# Varying an antibody against a (2Fe-2S)-binding protein

The target, a (2Fe-2S)-binding protein from Paenibacillaceae: MLDLKGRKMHKQVESIIGQSILDIALKNDLDWGFSCTRGTCARCRCIVETGREFLAEPSDEEWDRLEEEELEQGYRLACQAIVRTDGTIVAINKPYF

The starting antibody Fv: VH: QVQLVQSGAEVKKPGASVKVSCKASGYNILMSRIHWVRQAPGQGLEWMGRISPVVDIIKYAPRLQDRVTMTRDTSTSTVYMELSSLRSEDTAVYYCARADLLGDGSIDVWGQGTTVTVSS VL: DVVMTQSPLSLPVTLGQPASISCKSSQSLSGSRERTDLNWFQQRPGQSPRRLIYKVSNRASGVPDRFSGSGSGTDFTLKISRVEAEDVGVYYCMQSSRLPDTFGQGTRLEIK

The site centred on an acidic, largely helical stretch of the target containing Asp60, Glu61, Asp64, Glu67, Glu69 and Glu70, interrupted by Arg65. Nearby lay the loop from Thr40 to Arg43 and the terminal aromatics Tyr96 and Phe97.

Antibody residues are marked heavy or light and numbered sequentially along each chain; unmarked residues belong to the target. Each variant was made from the template, the best design up to that point. All structures and outcomes here are a model's predictions, plausible but untested by experiment.

## 1. Light Glu34Ser

Light Glu34, in CDR-L1, only grazed Asp60. Serine was predicted to be tolerated, with no real gain, so the template stayed. It too only brushed Asp60, suggesting that this position was too peripheral for removing a negative charge to matter.

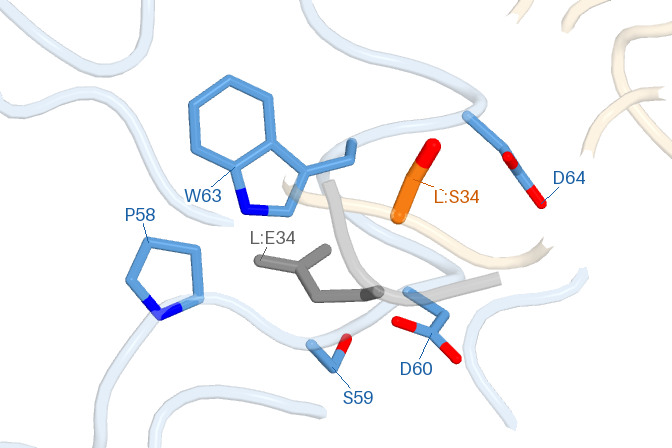
Light Glu34Ser, with the old side chain gray, the new one orange, and target residues including Asp60, Trp63 and Asp64 blue. Throughout, dashed lines are the polar contacts of just the one model drawn; some don't hold up in repeat predictions, and the text doesn't count them.

## 2. Heavy Gly105Val

Heavy Gly105, in CDR-H3, scarcely reached Asp64 and Arg65. The valine variant was superior by the score and became the template.

Valine packed against both residues, probably filling space that glycine left empty. Elsewhere, heavy Val55 took over from heavy Leu101 in touching Tyr96, and heavy Arg33 lost its hydrogen bond to the Leu66 backbone.

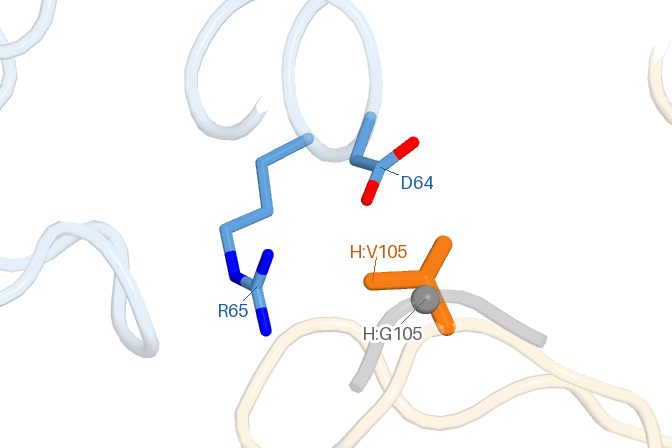
Heavy Gly105Val beside target Asp64 and Arg65.

## 3. Heavy Arg33Trp, heavy Ser52Tyr and light Arg33Tyr

Heavy Arg33, in CDR-H1, formed a salt bridge with Glu67 and a hydrogen bond to the Asp64 backbone. Heavy Ser52, in CDR-H2, hydrogen-bonded to Glu67, while light Arg33 rested on Trp63. Together the mutations were predicted to be severely damaging and were dropped.

The complex could not be modelled reliably. Two bulky rings may have crowded Glu67 while displacing its polar partners, but no single mutation could be blamed.

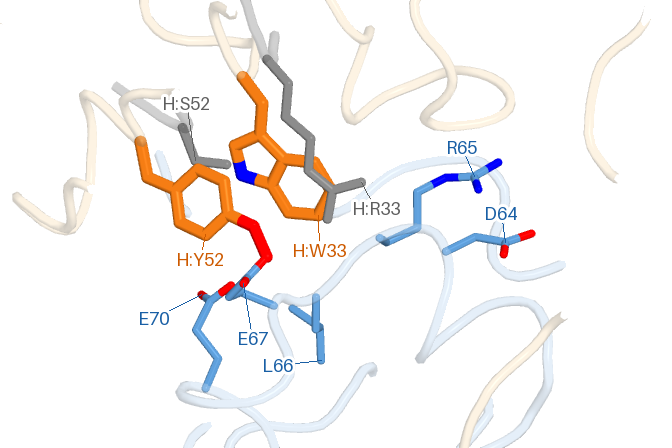
Heavy Arg33Trp and Ser52Tyr around target Asp64, Glu67 and Glu70.

## 4. Heavy Ile57Thr

Heavy Ile57, in CDR-H2, lay against Glu67 and Glu69. Threonine was expected to hurt, and isoleucine stayed.

Threonine still touched both glutamates, but heavy Val55 lost its packing on Glu70 and Tyr96. New contacts elsewhere with Ala42, Tyr96 and Phe97 did not compensate. The larger hydrophobic side chain may have seated this loop better.

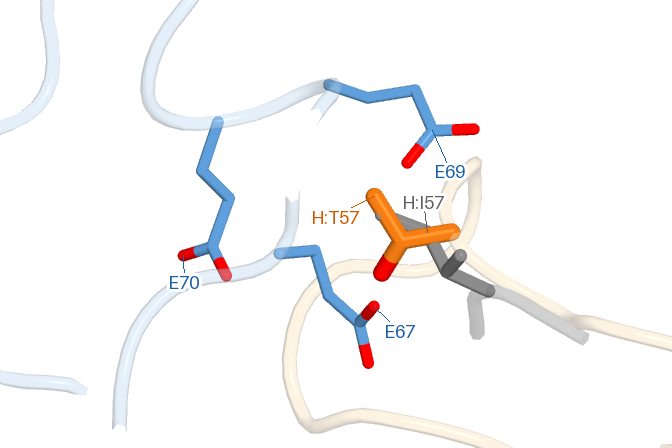
Heavy Ile57Thr with target Glu67, Glu69 and Glu70.

## 5. Heavy Ile57Arg

The same isoleucine, packed against Glu67 and Glu69, next became arginine. By the score this variant was far inferior, and it was discarded.

No dependable structure emerged to explain why. Considered alongside threonine, the result suggested a need for compact hydrophobic packing: even glutamate has a nonpolar stem, and an opposite charge need not fit there.

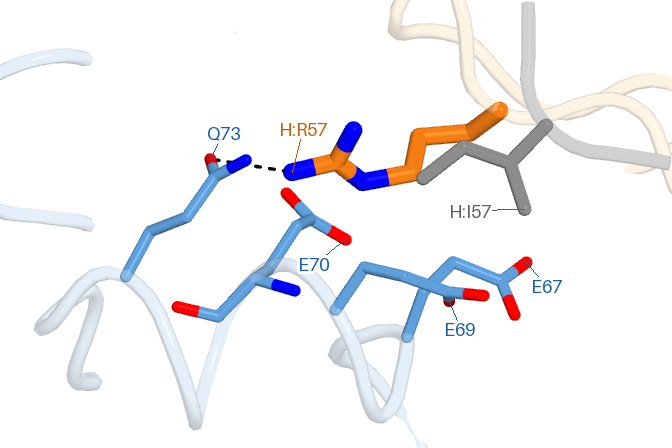
Heavy Ile57Arg near target Glu67, Glu69, Glu70 and Gln73.

## 6. Heavy Val105Lys, light Glu34Lys and light Arg35Val

Heavy Val105 sat against Asp64 and Arg65. In CDR-L1, light Glu34 skimmed Asp60 and light Arg35 leaned on it. The combination was expected to hurt badly, leaving the template unchanged.

The antibody's placement became uncertain. Lysine at heavy 105 might have been cramped or repelled by Arg65, although the light-chain mutations could also have contributed.

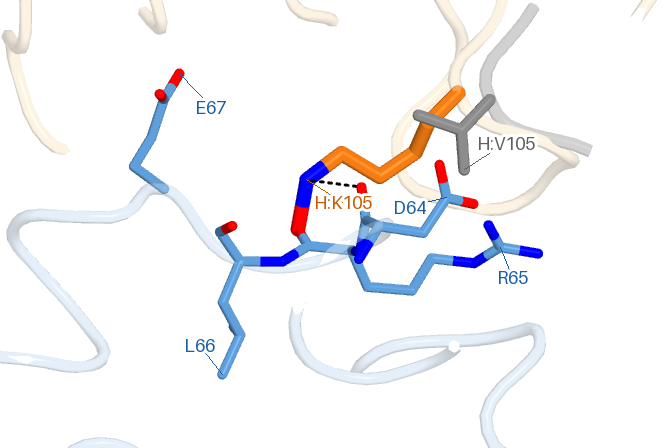
Heavy Val105Lys beside target Asp64 through Glu67.

## 7. Heavy Leu102Asp

Heavy Leu102, in CDR-H3, touched Cys41. Aspartate was predicted to be advantageous and joined heavy Val105 in the template.

It formed a salt bridge with Arg43, and heavy Asn28 gained contact with Phe97. The charge pair probably explained the improvement: a mostly acidic site can still have a corner that suits an acidic partner.

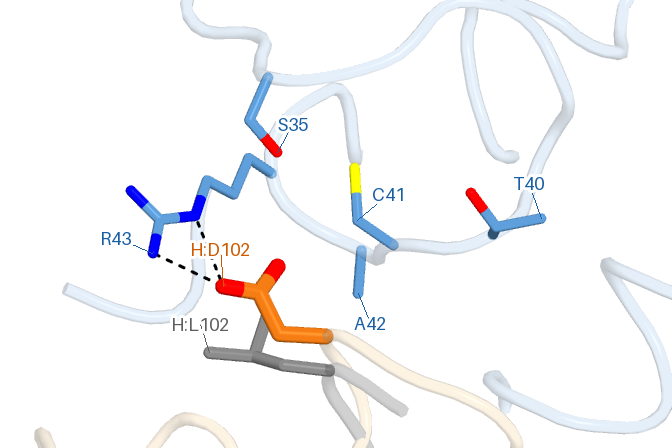
Heavy Leu102Asp by the target loop containing Cys41 and Arg43.

## 8. Light Arg35Thr

In this template, light Arg35 packed against Asp60 and Asp64 and made salt bridges with Glu61 and Asp64. Threonine came out about level by the score and was not adopted.

It hydrogen-bonded to Asp64 instead. That may have sufficed because exposed salt bridges often yield little once the cost of shedding water and restraining a long side chain is paid.

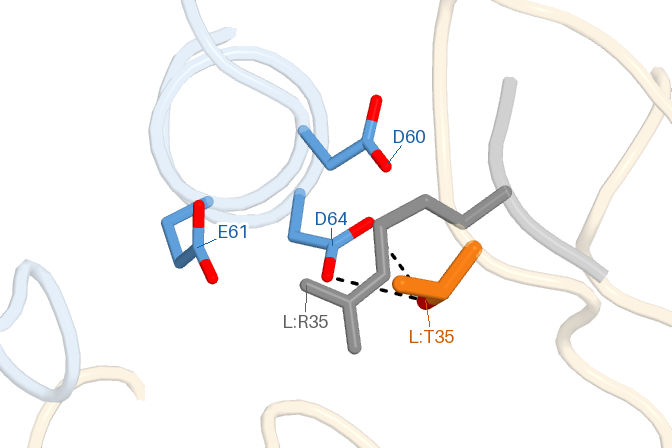
Light Arg35Thr facing target Asp60, Glu61 and Asp64.

## 9. Heavy Gly103Arg

Heavy Gly103, in CDR-H3, hydrogen-bonded to Arg65 through its backbone. Arginine was predicted to be damaging, so glycine remained.

The backbone bond survived, but the side chain added no contact. Extra bulk and positive charge near Arg65 plausibly carried a cost with no return.

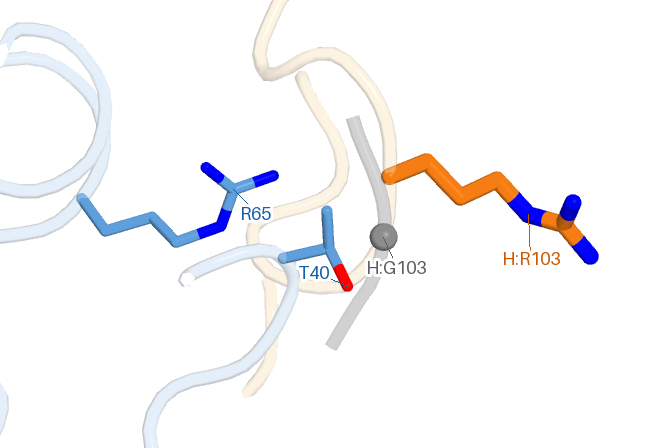
Heavy Gly103Arg near target Thr40 and Arg65.

## 10. Heavy Leu101Tyr

Heavy Leu101, also in CDR-H3, met Arg65 through packing and a backbone hydrogen bond. With tyrosine, the design was inferior by the score and was set aside.

Both interactions persisted, so the contacts did not explain the decline.

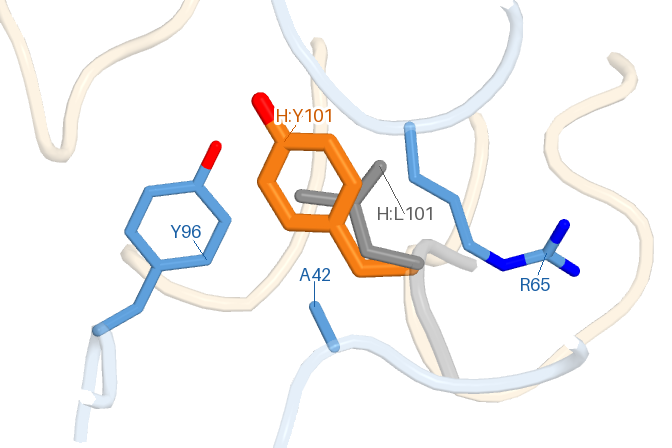
Heavy Leu101Tyr among target Ala42, Arg65 and Tyr96.

## 11. Heavy Arg33Asp

Heavy Arg33 linked the Glu67 side chain and the Asp64 backbone. Reversing its charge was expected to hurt greatly, and the template kept arginine.

The model found no trustworthy arrangement for the complex. Aspartate presumably forfeited both interactions and brought a negative charge toward Glu67.

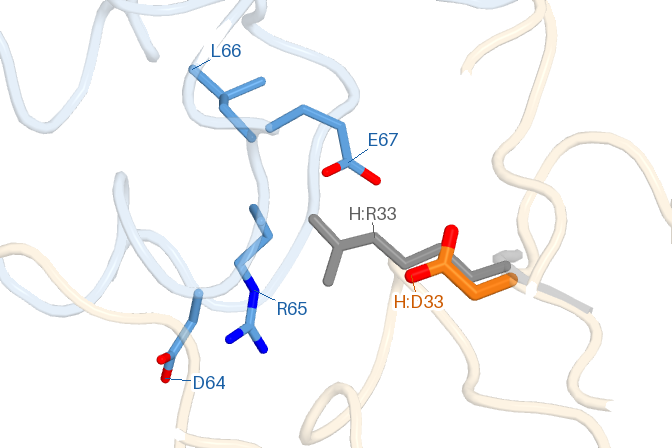
Heavy Arg33Asp opposite target Asp64 through Glu67.

## 12. Heavy Arg50Asn

Heavy Arg50, in CDR-H2, supplied another salt bridge to Glu67. Its replacement by asparagine was predicted to be damaging and was not kept.

The shorter, neutral side chain made no lasting target contact. Heavy Lys59 paired with Glu67 and light Arg35 packed against Glu61, while heavy Leu30 and Leu101 lost packing on Phe97 and Arg65, respectively. The lysine apparently could not stand in fully for the arginine.

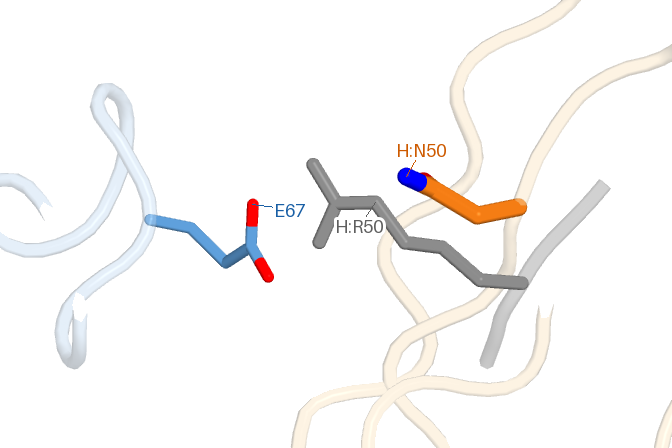
Heavy Arg50Asn with target Glu67.

## 13. Heavy Asn28Thr, Arg50Glu and Asp102Trp

Heavy Asn28, in CDR-H1, touched Phe97, while heavy Arg50 and Asp102 paired with Glu67 and Arg43, respectively. This variant was greatly inferior by the score, and the template stood.

Threonine hardly reached Phe97, glutamate sat near the like-charged Glu67, and tryptophan lay against Cys41, Arg43 and Phe97. Losing both charge pairs probably outweighed that packing and a new bridge from heavy Lys59 to Glu67, though the individual effects were not separated.

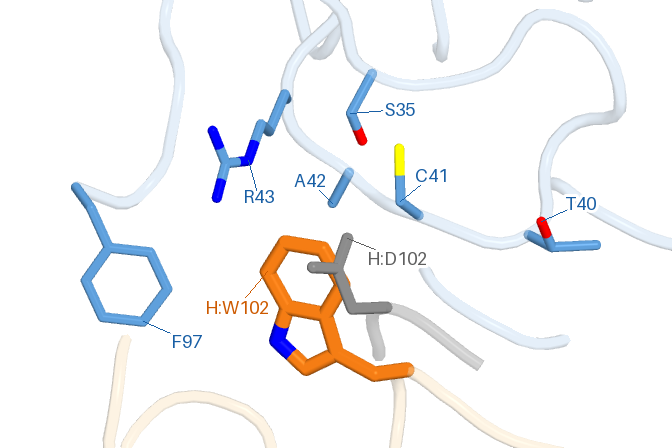
Heavy Asp102Trp among target Cys41, Arg43 and Phe97.

## 14. Heavy Leu30His, Arg33Lys and Val105Pro

Heavy Leu30, in CDR-H1, contacted Tyr96 and Phe97. Heavy Arg33 held Glu67 and the Asp64 backbone, and heavy Val105 rested on Asp64 and Arg65. These mutations were jointly expected to hurt and were not carried forward.

Histidine only grazed Tyr96, lysine kept the salt bridge but lacked the backbone bond, and proline preserved valine's contacts. Either loss, or proline's constraint on the loop, could have been responsible.

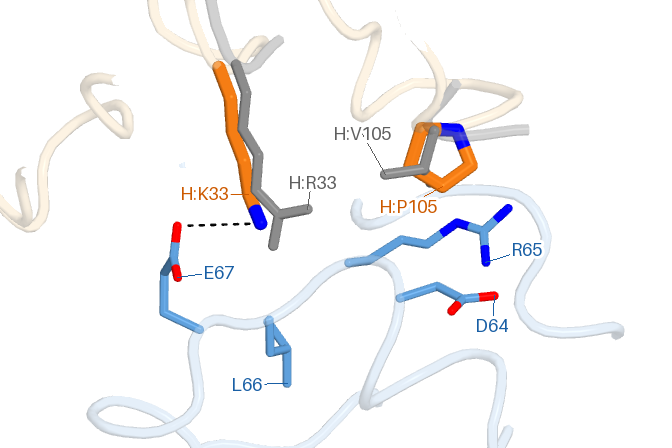
Heavy Arg33Lys and Val105Pro beside target Asp64, Arg65 and Glu67.

## 15. Heavy Pro53Val, heavy Val54Ala and light Asp37His

In CDR-H2, heavy Pro53 touched Tyr96 and heavy Val54 touched Glu70 and Tyr96. Light Asp37, in CDR-L1, had no consistent contact, though it had lain near Asp64 in the starting design. The combination was predicted to be strongly advantageous and became the template.

Light His37 hydrogen-bonded to Asp64, heavy Ala54 retained Tyr96, and heavy Val53 made no stable contact. Heavy Leu30 lost Phe97, and heavy Val105 lost Asp64. Exchanging a like charge for a hydrogen-bond partner was a plausible cause of the gain, but so was reshaping CDR-H2, and no variant isolated either.

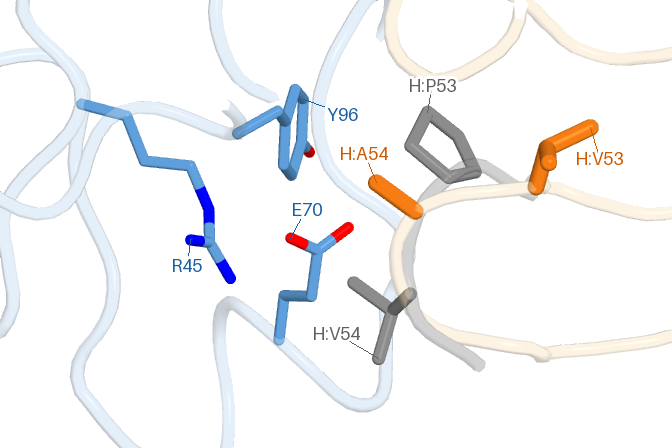
Heavy Val54Ala and Pro53Val near target Arg45, Glu70 and Tyr96.

## The resulting design and the target's preferences

Variant 15 was the best overall, far superior to the start by the score. It carried heavy Pro53Val, Val54Ala, Leu102Asp and Gly105Val, plus light Asp37His.

Its sequence: VH: QVQLVQSGAEVKKPGASVKVSCKASGYNILMSRIHWVRQAPGQGLEWMGRISVAVDIIKYAPRLQDRVTMTRDTSTSTVYMELSSLRSEDTAVYYCARADLDGDVSIDVWGQGTTVTVSS VL: DVVMTQSPLSLPVTLGQPASISCKSSQSLSGSRERTHLNWFQQRPGQSPRRLIYKVSNRASGVPDRFSGSGSGTDFTLKISRVEAEDVGVYYCMQSSRLPDTFGQGTRLEIK

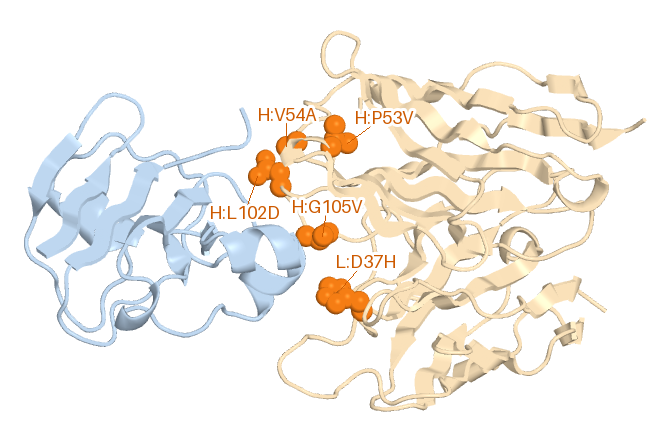
The final complex, with the target pale blue, the antibody pale orange, and side chains that differ from the start as orange spheres.

The predictions favored surrounding Glu67 with arginines at heavy 33 and 50, accompanied by a small hydrogen-bonding serine at heavy 52. They favored an acid at heavy 102 facing Arg43, aliphatic side chains at heavy 57, 101 and 105, and glycine at heavy 103. In the best model, heavy Leu30, Met31, Ala54 and Val55 covered the terminal aromatics, and heavy Lys59 paired with Glu69. Histidine at light 37 was favored as a set with heavy Val53 and Ala54, while light 34 and 35 each accepted a small polar residue.

The predictions argued against removing or reversing the arginine charges at Glu67, enlarging heavy 101 or 103 beside Arg65, and making heavy 57 polar or charged simply because its neighbours on the target are acidic.